# Shaping a minibinder against a Streptomyces acyl carrier protein

The target is an acyl carrier protein from an unclassified Streptomyces, possibly one domain of a larger chain. Its site is mostly helical, mixing hydrophobic and acidic side chains, with loops alongside.

Target sequence: MWDERFEYVLRGSLPYPDVDVEFRTDTDLRDLGLDSLGVVDLLAELEKIYRVNCMDLVLDAENLTRVGDLWQVVRRSREKQRDAAA

Starting binder, 65 residues: SGYRFRALLYALYNARQPEVRRDPEVAREAFERLERKLVEEGIPPELAREAVEEAREVFEEAVAQ

The two are predicted to dock like this:
Amino acid sequence: MWDERFEYVLRGSLPYPDVDVEFRTDTDLRDLGLDSLGVVDLLAELEKIYRVNCMDLVLDAENLTRVGDLWQVVRRSREKQRDAAA
Amino acid sequence: SGYRFRALLYALYNARQPEVRRDPEVAREAFERLERKLVEEGIPPELAREAVEEAREVFEEAVAQ
């Protein structure tokens, strides 16, 4: 599924850190305390860690409500980047 | 600059959120919050205003589509 870097970034982006929270595919980002600015900041941080294009992340963001949705956007962007480099 | 890109990203993100798109008051509050945040982070107030005005134009264009 996702790797440890993804969870590290997600935990660091939460306004009320809870080191015991379990991230599941269906975990709602609003339940974690992320508002729209928080989500945008998280996307910008993911760009740094995964070396992906933030614009691609945002363009896929229409239904970014769950942790799984966020991971899929990141994964798709990484696939595009790998294919472009080939 | 990182703060202008962040503002652009915020505009595009909000343009995809139905509750922001359908209510001008919600949109105005969102961009006022962004402007305040930029100033708190050390961006000069006139530059923060410019970045947010640019972002609002991008938001309005995206919503119109």
């Amino acid at each position: 599924m996702w790797d440890e870097r993804f969870e590290y970034v997600l935990r660091g982006s939460l306004p009320y850190p809870d080191v015991d929270v379990e991230f599941r595919t269906d975990t709602d980002l609003r339940d974690l305390g992320l508002d729209s600015l928080g989500v945008v900041d998280l996307l910008a941080e993911l760009e740094k860690i995964y070396r992906v294009n933030c614009m691609d992340l945002v363009l896929d963001a229409e239904n970014l409500t769950r942790v799984g949705d966020l991971w899929q956007v990141v994964r798709r962007s990484r696939e595009k980047q790998r294919d472009a480099a080939a | 600059s990182g703060y202008r890109f962040r503002a652009l990203l915020y505009a595009l993100y909000n343009a995809r959120q139905p509750e922001v798109r359908r209510d001008p008051e919600v949109a105005r509050e969102a961009f006022e919050r962004l402007e305040r945040k930029l100033v708190e982070e050390g961006i000069p107030p006139e530059l923060a205003r410019e970045a947010v005005e640019e972002a609002r134009e991008v938001f309005e264009e995206a919503v119109a589509q």

All structures here, and the effect of every substitution, are computed predictions rather than measurements.

The binder initially docks through helix 1. Its Phe5, Leu8, Leu9 and Leu12 cover target Cys54, Met55 and Val58, while its Tyr10 and Tyr13 lie around target Ser36 and Val40. From helix 3, binder Lys37 reaches target Leu37. Every substitution is in the binder, and each variant is compared with the parent, the best design so far.

## The end of helix 1 and the adjoining loop

The variant p.Arg16Tyr scores far below the parent. Binder Arg16 lies against target Leu59 and Glu62, hydrogen bonding to the backbone of the first and forming a salt bridge with the second. With tyrosine, the binder cannot be placed reliably. A rigid, neutral ring probably cannot reproduce arginine's reach and polar contacts.

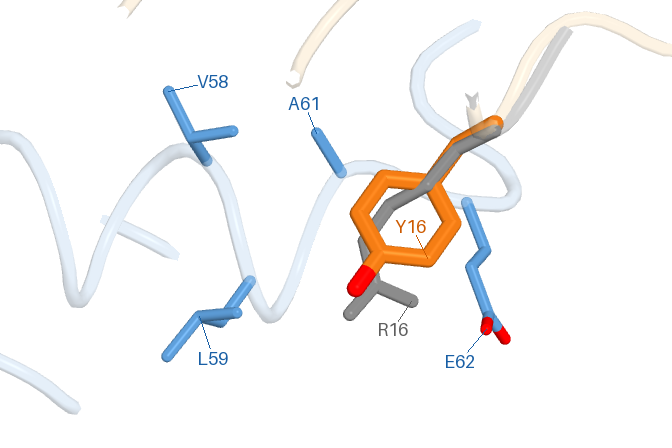
The p.Arg16Tyr variant is laid onto the parent's pose, with the old side chain gray, the new one orange, and target Val58, Leu59, Ala61 and Glu62 blue. Each close-up shows one of several predicted models, with close polar atoms joined by dashes; the description keeps to bonds found in a majority of the models.

In the adjoining loop, p.Gln17Glu scores below the parent. Binder Gln17 only grazes target Ala61, yet glutamate leaves the docking uncertain. So faint a contact explains little, although added negative charge may be unwelcome near an acidic target.

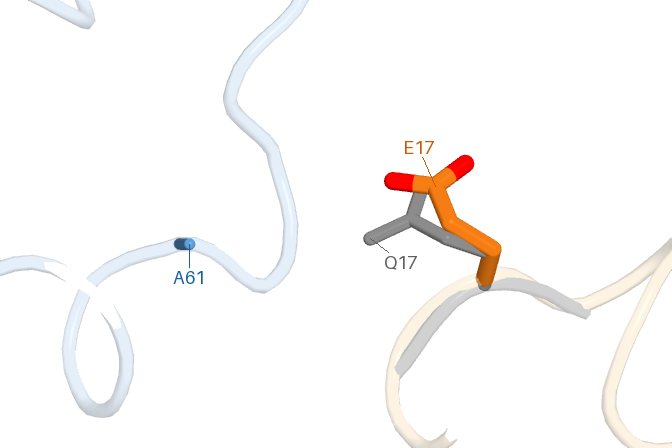
The p.Gln17Glu variant is overlaid on the parent's pose beside target Ala61.

## Along helix 1 and across to helix 3

Near the amino terminus, p.Gly2Asn scores above the parent and is carried forward. Neither residue holds a steady contact with the target. Elsewhere, binder Arg6 and Leu34 gain packing against target Leu37, and binder Gln17 hydrogen bonds to the backbone of target Ala61, while binder Tyr10 leaves target Val40. The benefit appears indirect.

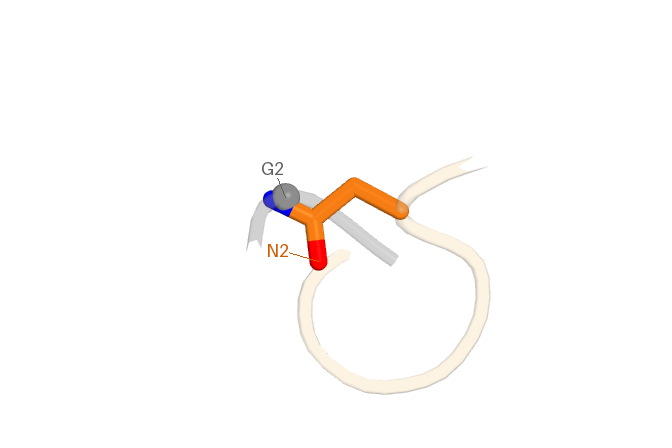
The p.Gly2Asn substitution has no target residue near enough to draw.

With p.Leu8Arg, the design scores below its new parent. Both side chains merely brush target Met55, so little changes locally. Binder Tyr10 gains a hydrogen bond to target Ser36, but binder Arg6 and Leu34 lose their hold on target Leu37, which may account for the decline.

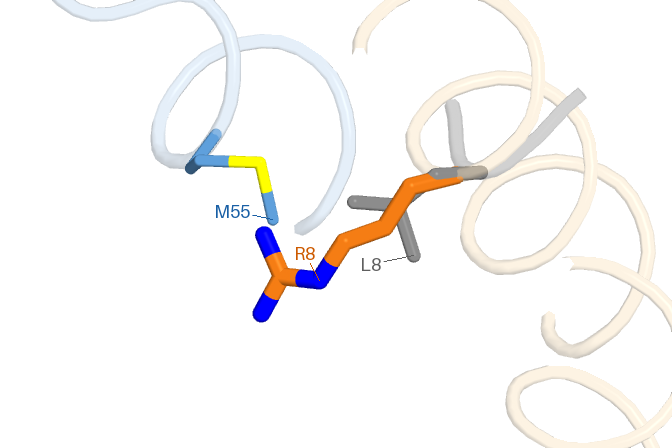
The p.Leu8Arg substitution is shown beside target Met55.

On helix 3, p.Lys37His scores below the parent. Histidine keeps lysine's contact with target Leu37 and adds a hydrogen bond to target Asp41. However, helix 1 contacts rearrange, with binder Phe5 and Leu9 both leaving target Cys54. An extra hydrogen bond need not improve the interface as a whole.

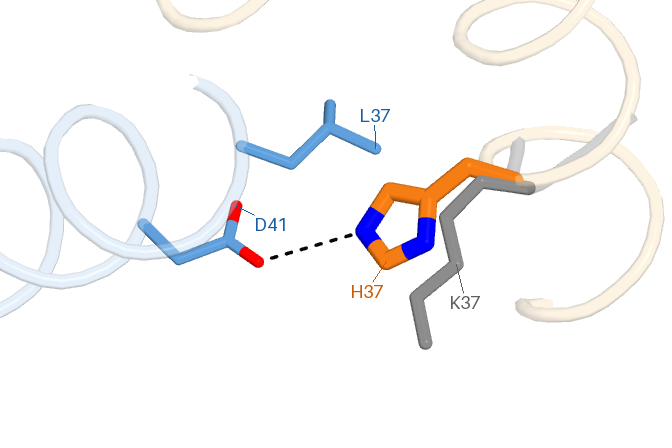
For p.Lys37His, the parent is laid onto the variant's pose near target Leu37 and Asp41.

Back on helix 1, p.Phe5Val scores below the parent. Phenylalanine rests on target Cys54, whereas valine meets target Met55. Binder Leu9 also trades target Val40 and Cys54 for Ala44. Valine is short and branches close to the backbone, so it may both lack reach and suit the helix poorly.

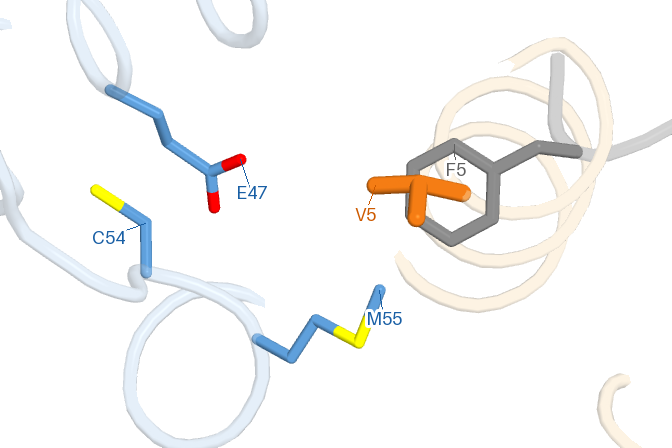
The p.Phe5Val substitution appears with target Glu47, Cys54 and Met55.

Together, p.Arg6His, p.Leu8Phe and p.Leu9Asp score far below the parent, and no dependable complex emerges. In the parent, binder Arg6 forms a salt bridge with target Asp41, and binder Leu9 nestles among target Val40, Cys54 and Met55; binder Leu8 is peripheral. Burying aspartate in a hydrophobic patch and losing an ion pair are both plausible costs, but their shares cannot be separated.

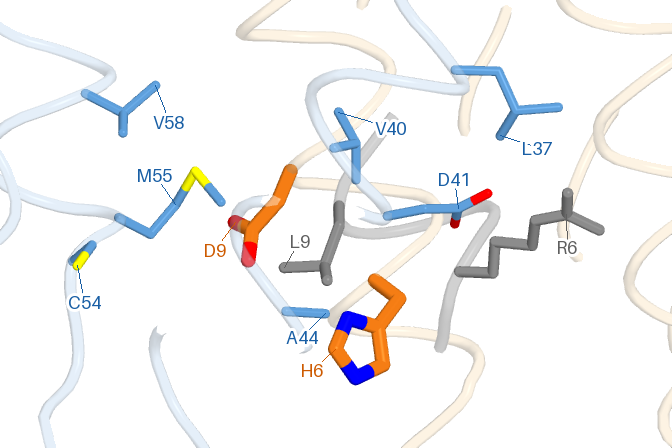
The p.Leu9Asp and p.Arg6His substitutions are shown with target residues including Val40, Asp41, Cys54 and Met55.

The combination of p.Tyr13Phe, p.Asn14Glu and p.Lys37His scores below the parent. The binder shifts, and its ring at position 13, now without a hydroxyl, keeps target Val39 and Val40 but exchanges Ser36 and Ala61 for Leu64. Binder position 14 still only skims target Ser36, and binder His37 again bonds to target Asp41. Since histidine was unfavorable alone, the other two substitutions cannot be judged.

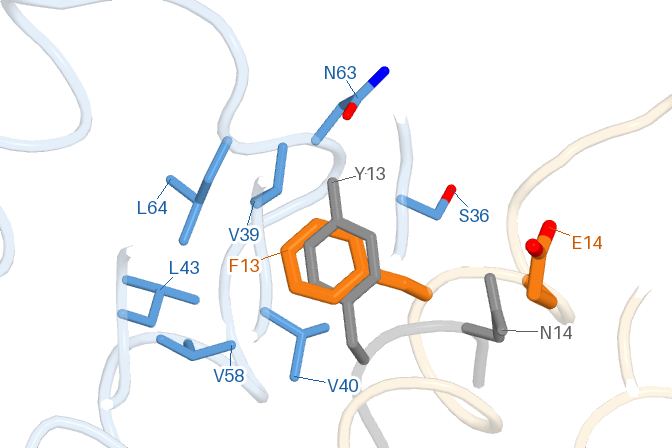
The p.Tyr13Phe and p.Asn14Glu substitutions appear with target residues including Ser36, Val39, Val40 and Leu64.

Next, p.Leu12Ala scores below the parent. Leucine leans on target Met55, while alanine touches target Leu59 instead, and binder Gln17 loses its hydrogen bond to target Ala61. A lone methyl group probably covers this hydrophobic stretch less well.

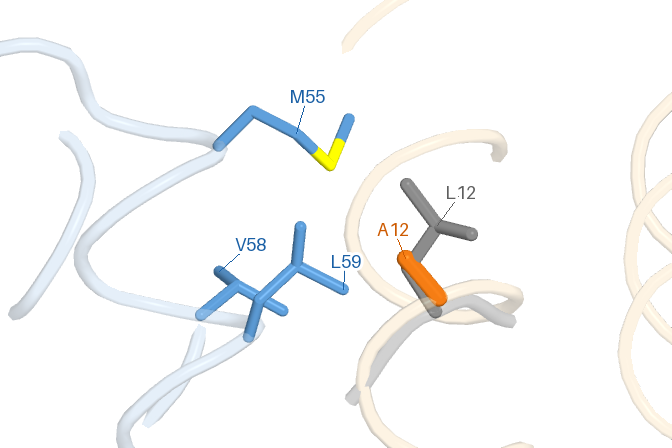
The p.Leu12Ala substitution is shown near target Met55, Val58 and Leu59.

Midway along helix 1, p.Tyr10Leu scores far above the parent and is kept alongside Asn2. Leucine contacts target Ser36 and Leu37, just as tyrosine does. The differences lie elsewhere: binder Asn14 hydrogen bonds to target Ser36, binder Glu19 pairs with target Arg30, and binder Arg33 reaches target Leu37, though some other packing is lost. A smaller side chain may let the surfaces settle together more comfortably.

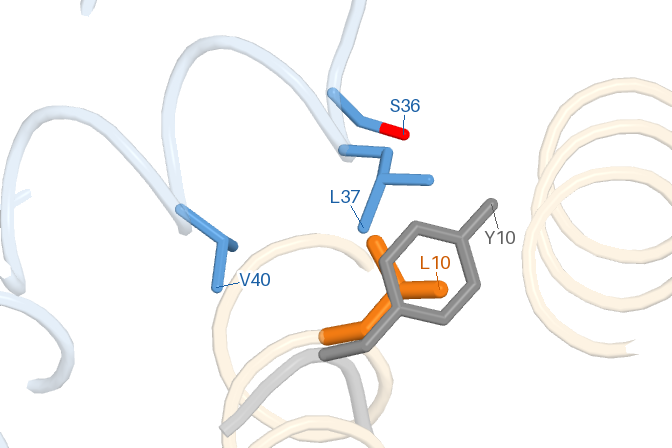
The p.Tyr10Leu substitution appears with target Ser36, Leu37 and Val40.

On this background, p.Leu8Arg scores about level with the parent. Leucine now sits against target Met55, which arginine hardly reaches. Binder Phe5 regains target Cys54, while binder Arg16 loses its salt bridge to target Glu62. The same substitution was unfavorable earlier, so its effect depends on the surrounding sequence. The parent is retained.

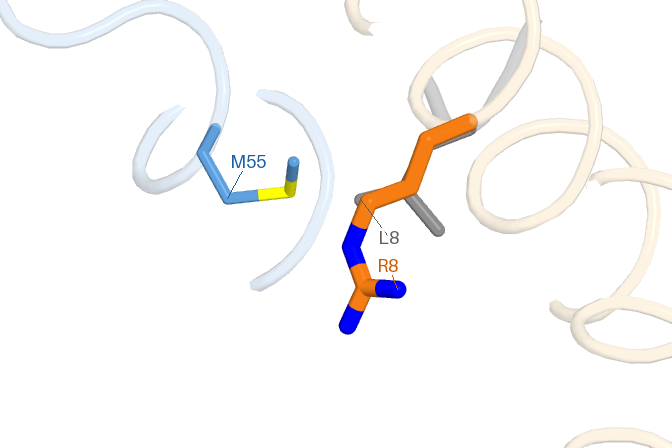
The p.Leu8Arg substitution is drawn next to target Met55.

The reversion p.Asn2Gly scores much the same as the parent. Again, neither residue engages the target steadily. The earlier advantage of asparagine is no longer evident, although it stays in the parent.

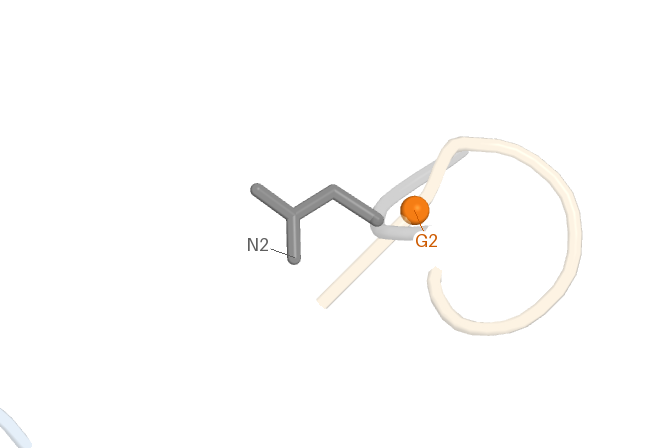
The p.Asn2Gly substitution is shown with no target residue within drawing range.

The variant p.Tyr13Thr scores far below the parent. Binder Tyr13 spans target Ser36, Val39, Val40, Ala61 and Leu64, bridging a helix and a loop. With threonine, no trustworthy docking is found. Threonine retains a hydroxyl, but is probably too short to fill the space the ring occupies.

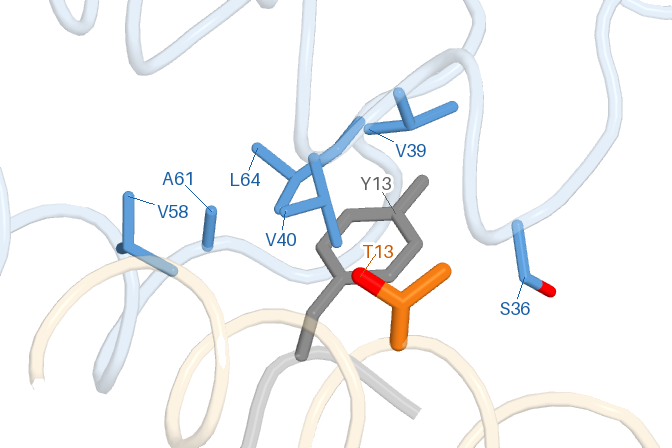
The p.Tyr13Thr substitution appears among target Ser36, Val39, Val40, Val58, Ala61 and Leu64.

## The edge near target Glu47 and Met55

A variant carrying p.Phe5Arg, p.Leu8Arg and p.Leu10Gln scores above the parent, and all three substitutions are carried forward. Binder Arg5 preserves phenylalanine's contact with target Met55 and adds a salt bridge to target Glu47, as suits a hydrocarbon stem with a charged tip. Binder Arg8 makes only glancing contact with target Met55. Binder Gln10 keeps target Leu37 and exchanges Ser36 for Val40.

Nearby, binder Arg6 gains a hydrogen bond to the backbone of target Leu37, while binder Asn14 loses its bond to target Ser36. Arginine at position 8 was neutral alone on this parent, but no single substitution can be credited with the gain.

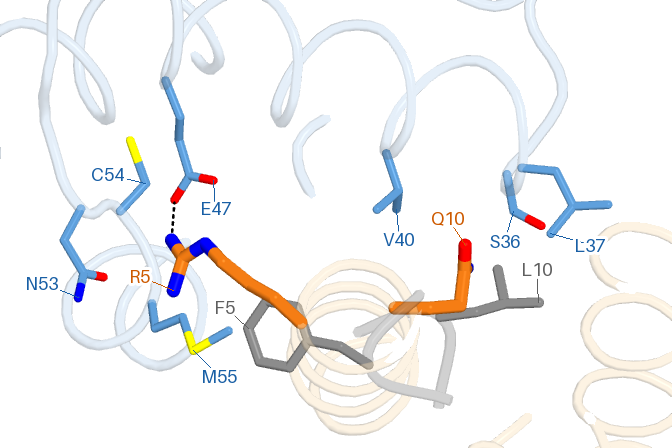
The p.Leu10Gln and p.Phe5Arg substitutions are shown with target residues including Leu37, Val40, Glu47 and Met55.

With p.Arg5Lys, the design scores on a par with the parent, which stays in place. Lysine maintains the contact with target Met55 but lacks the salt bridge to target Glu47. This suggests that the ion pair is dispensable.

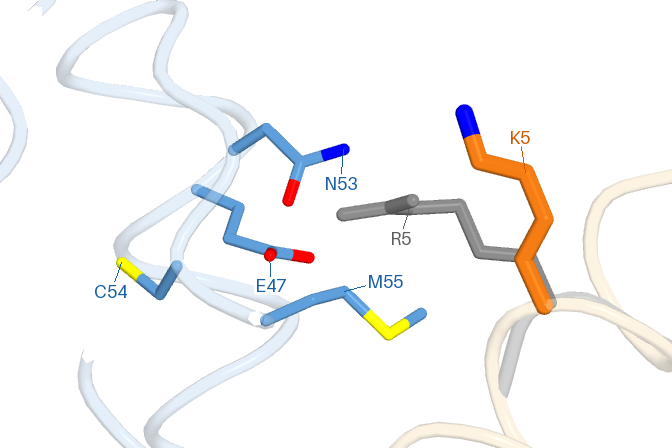
The p.Arg5Lys substitution appears with target Glu47, Asn53, Cys54 and Met55.

At the same position, p.Arg5Tyr scores about even with the parent, so Arg5 remains. Tyrosine replaces the salt bridge with hydrogen bonds to target Glu47 and Asn53 and still lies against target Met55. This edge seems to accept several long side chains with polar tips, charged or neutral.

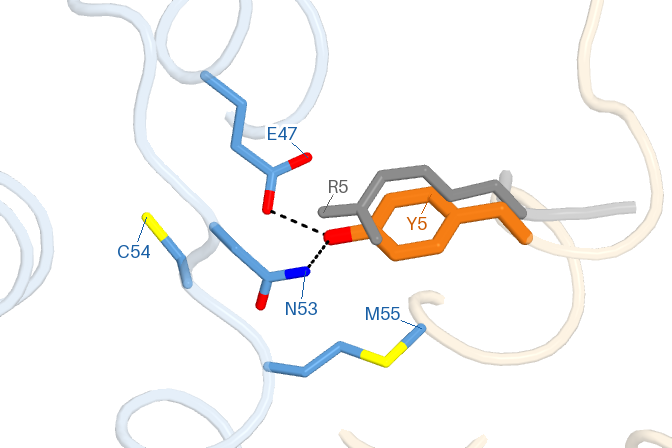
The p.Arg5Tyr substitution is drawn beside target Glu47, Asn53, Cys54 and Met55.

## From target Asp41 across to Leu59

Combined, p.Arg6Ile, p.Gln10Glu and p.Lys37Glu score far below the parent. Binder Arg6 and Lys37 both form salt bridges with target Asp41, and both bridges disappear. Binder Ile6 still touches target Val40, but its side chain cannot hydrogen bond to the backbone of target Leu37. Binder Glu10 leaves target Leu37 and Val40 to bond with Ser36, and binder Glu37 sits near the similarly charged target Asp35. Charge mismatch is a likely cause, though no substitution is isolated.

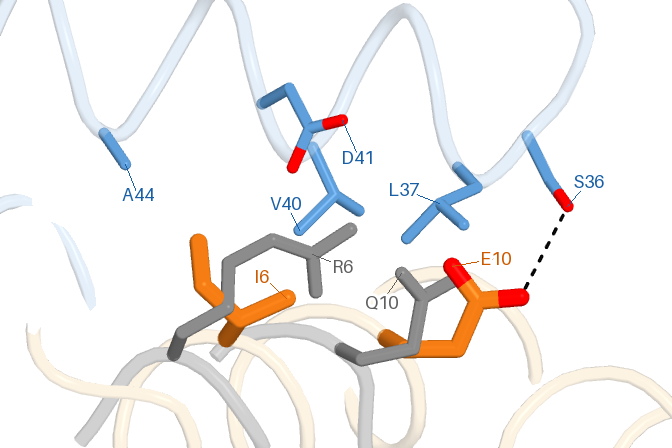
The p.Arg6Ile and p.Gln10Glu substitutions appear with target Ser36, Leu37, Val40, Asp41 and Ala44.

The variant with p.Leu9Asn, p.Arg16Tyr and p.Lys37Glu scores far below the parent, and its placement is unresolved. In the parent, binder Leu9 fits among target Val40, Leu43, Ala44 and Met55, a poor setting for a polar amide. The other substitutions remove the side chains that bond to the backbone of target Leu59 and pair with target Asp41. Tyrosine at position 16 was very unfavorable alone in the starting design, so the cost of the other two is uncertain.

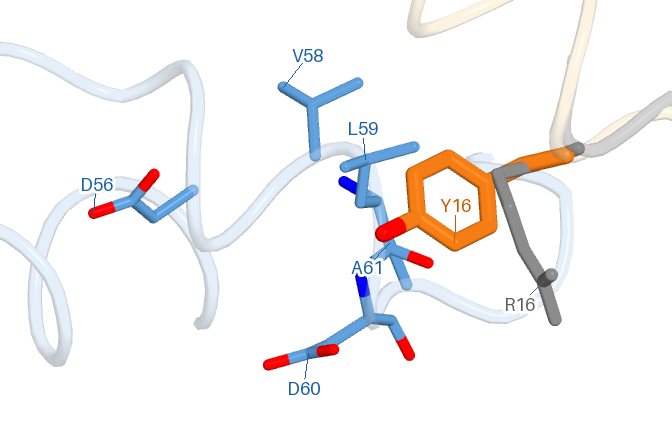
The p.Arg16Tyr substitution is shown with the variant laid onto the parent's pose, near target Asp56, Val58, Leu59, Asp60 and Ala61.

## The whole interface

The best design carries p.Gly2Asn, p.Phe5Arg, p.Leu8Arg and p.Tyr10Gln relative to the start. It scores far above the starting binder, and its interface is predicted with confidence.

Final sequence: SNYRRRARLQALYNARQPEVRRDPEVAREAFERLERKLVEEGIPPELAREAVEEAREVFEEAVAQ

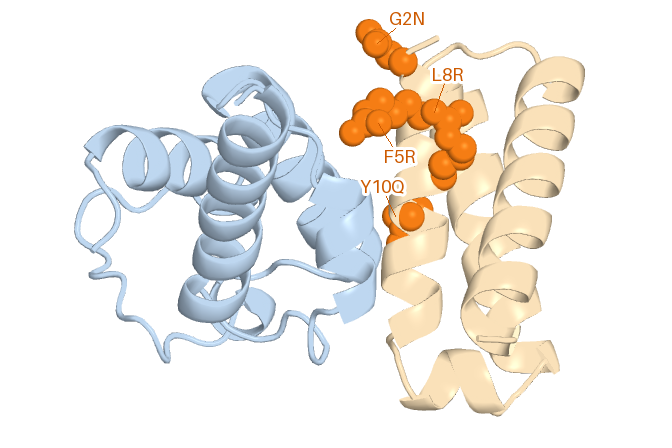
The final complex shows the target in pale blue and the binder in pale orange, with side chains that differ from the start as orange spheres.

The predictions favor a helix with a hydrophobic center: binder Leu9 against target Val40, Leu43, Ala44 and Met55, binder Leu12 on target Met55, and an aromatic ring, here binder Tyr13, over target Val39, Val40 and Leu64. Around it they favor long, basic side chains, with binder Arg6 and Lys37 at target Asp41 and binder Arg16 at the backbone of target Leu59. The evidence for binder positions 6 and 9 comes only from combined substitutions.

Other binder positions allow more choice. Position 10 favors leucine over tyrosine and accommodates glutamine in the best combination. Position 5 accepts arginine, lysine or tyrosine, while the effects at positions 2 and 8 depend on context.

For predicted binding, the changes to avoid are small side chains at positions 5, 12 or 13, a polar residue at 9, tyrosine at 16, histidine at 37, and added negative charge facing this acidic target.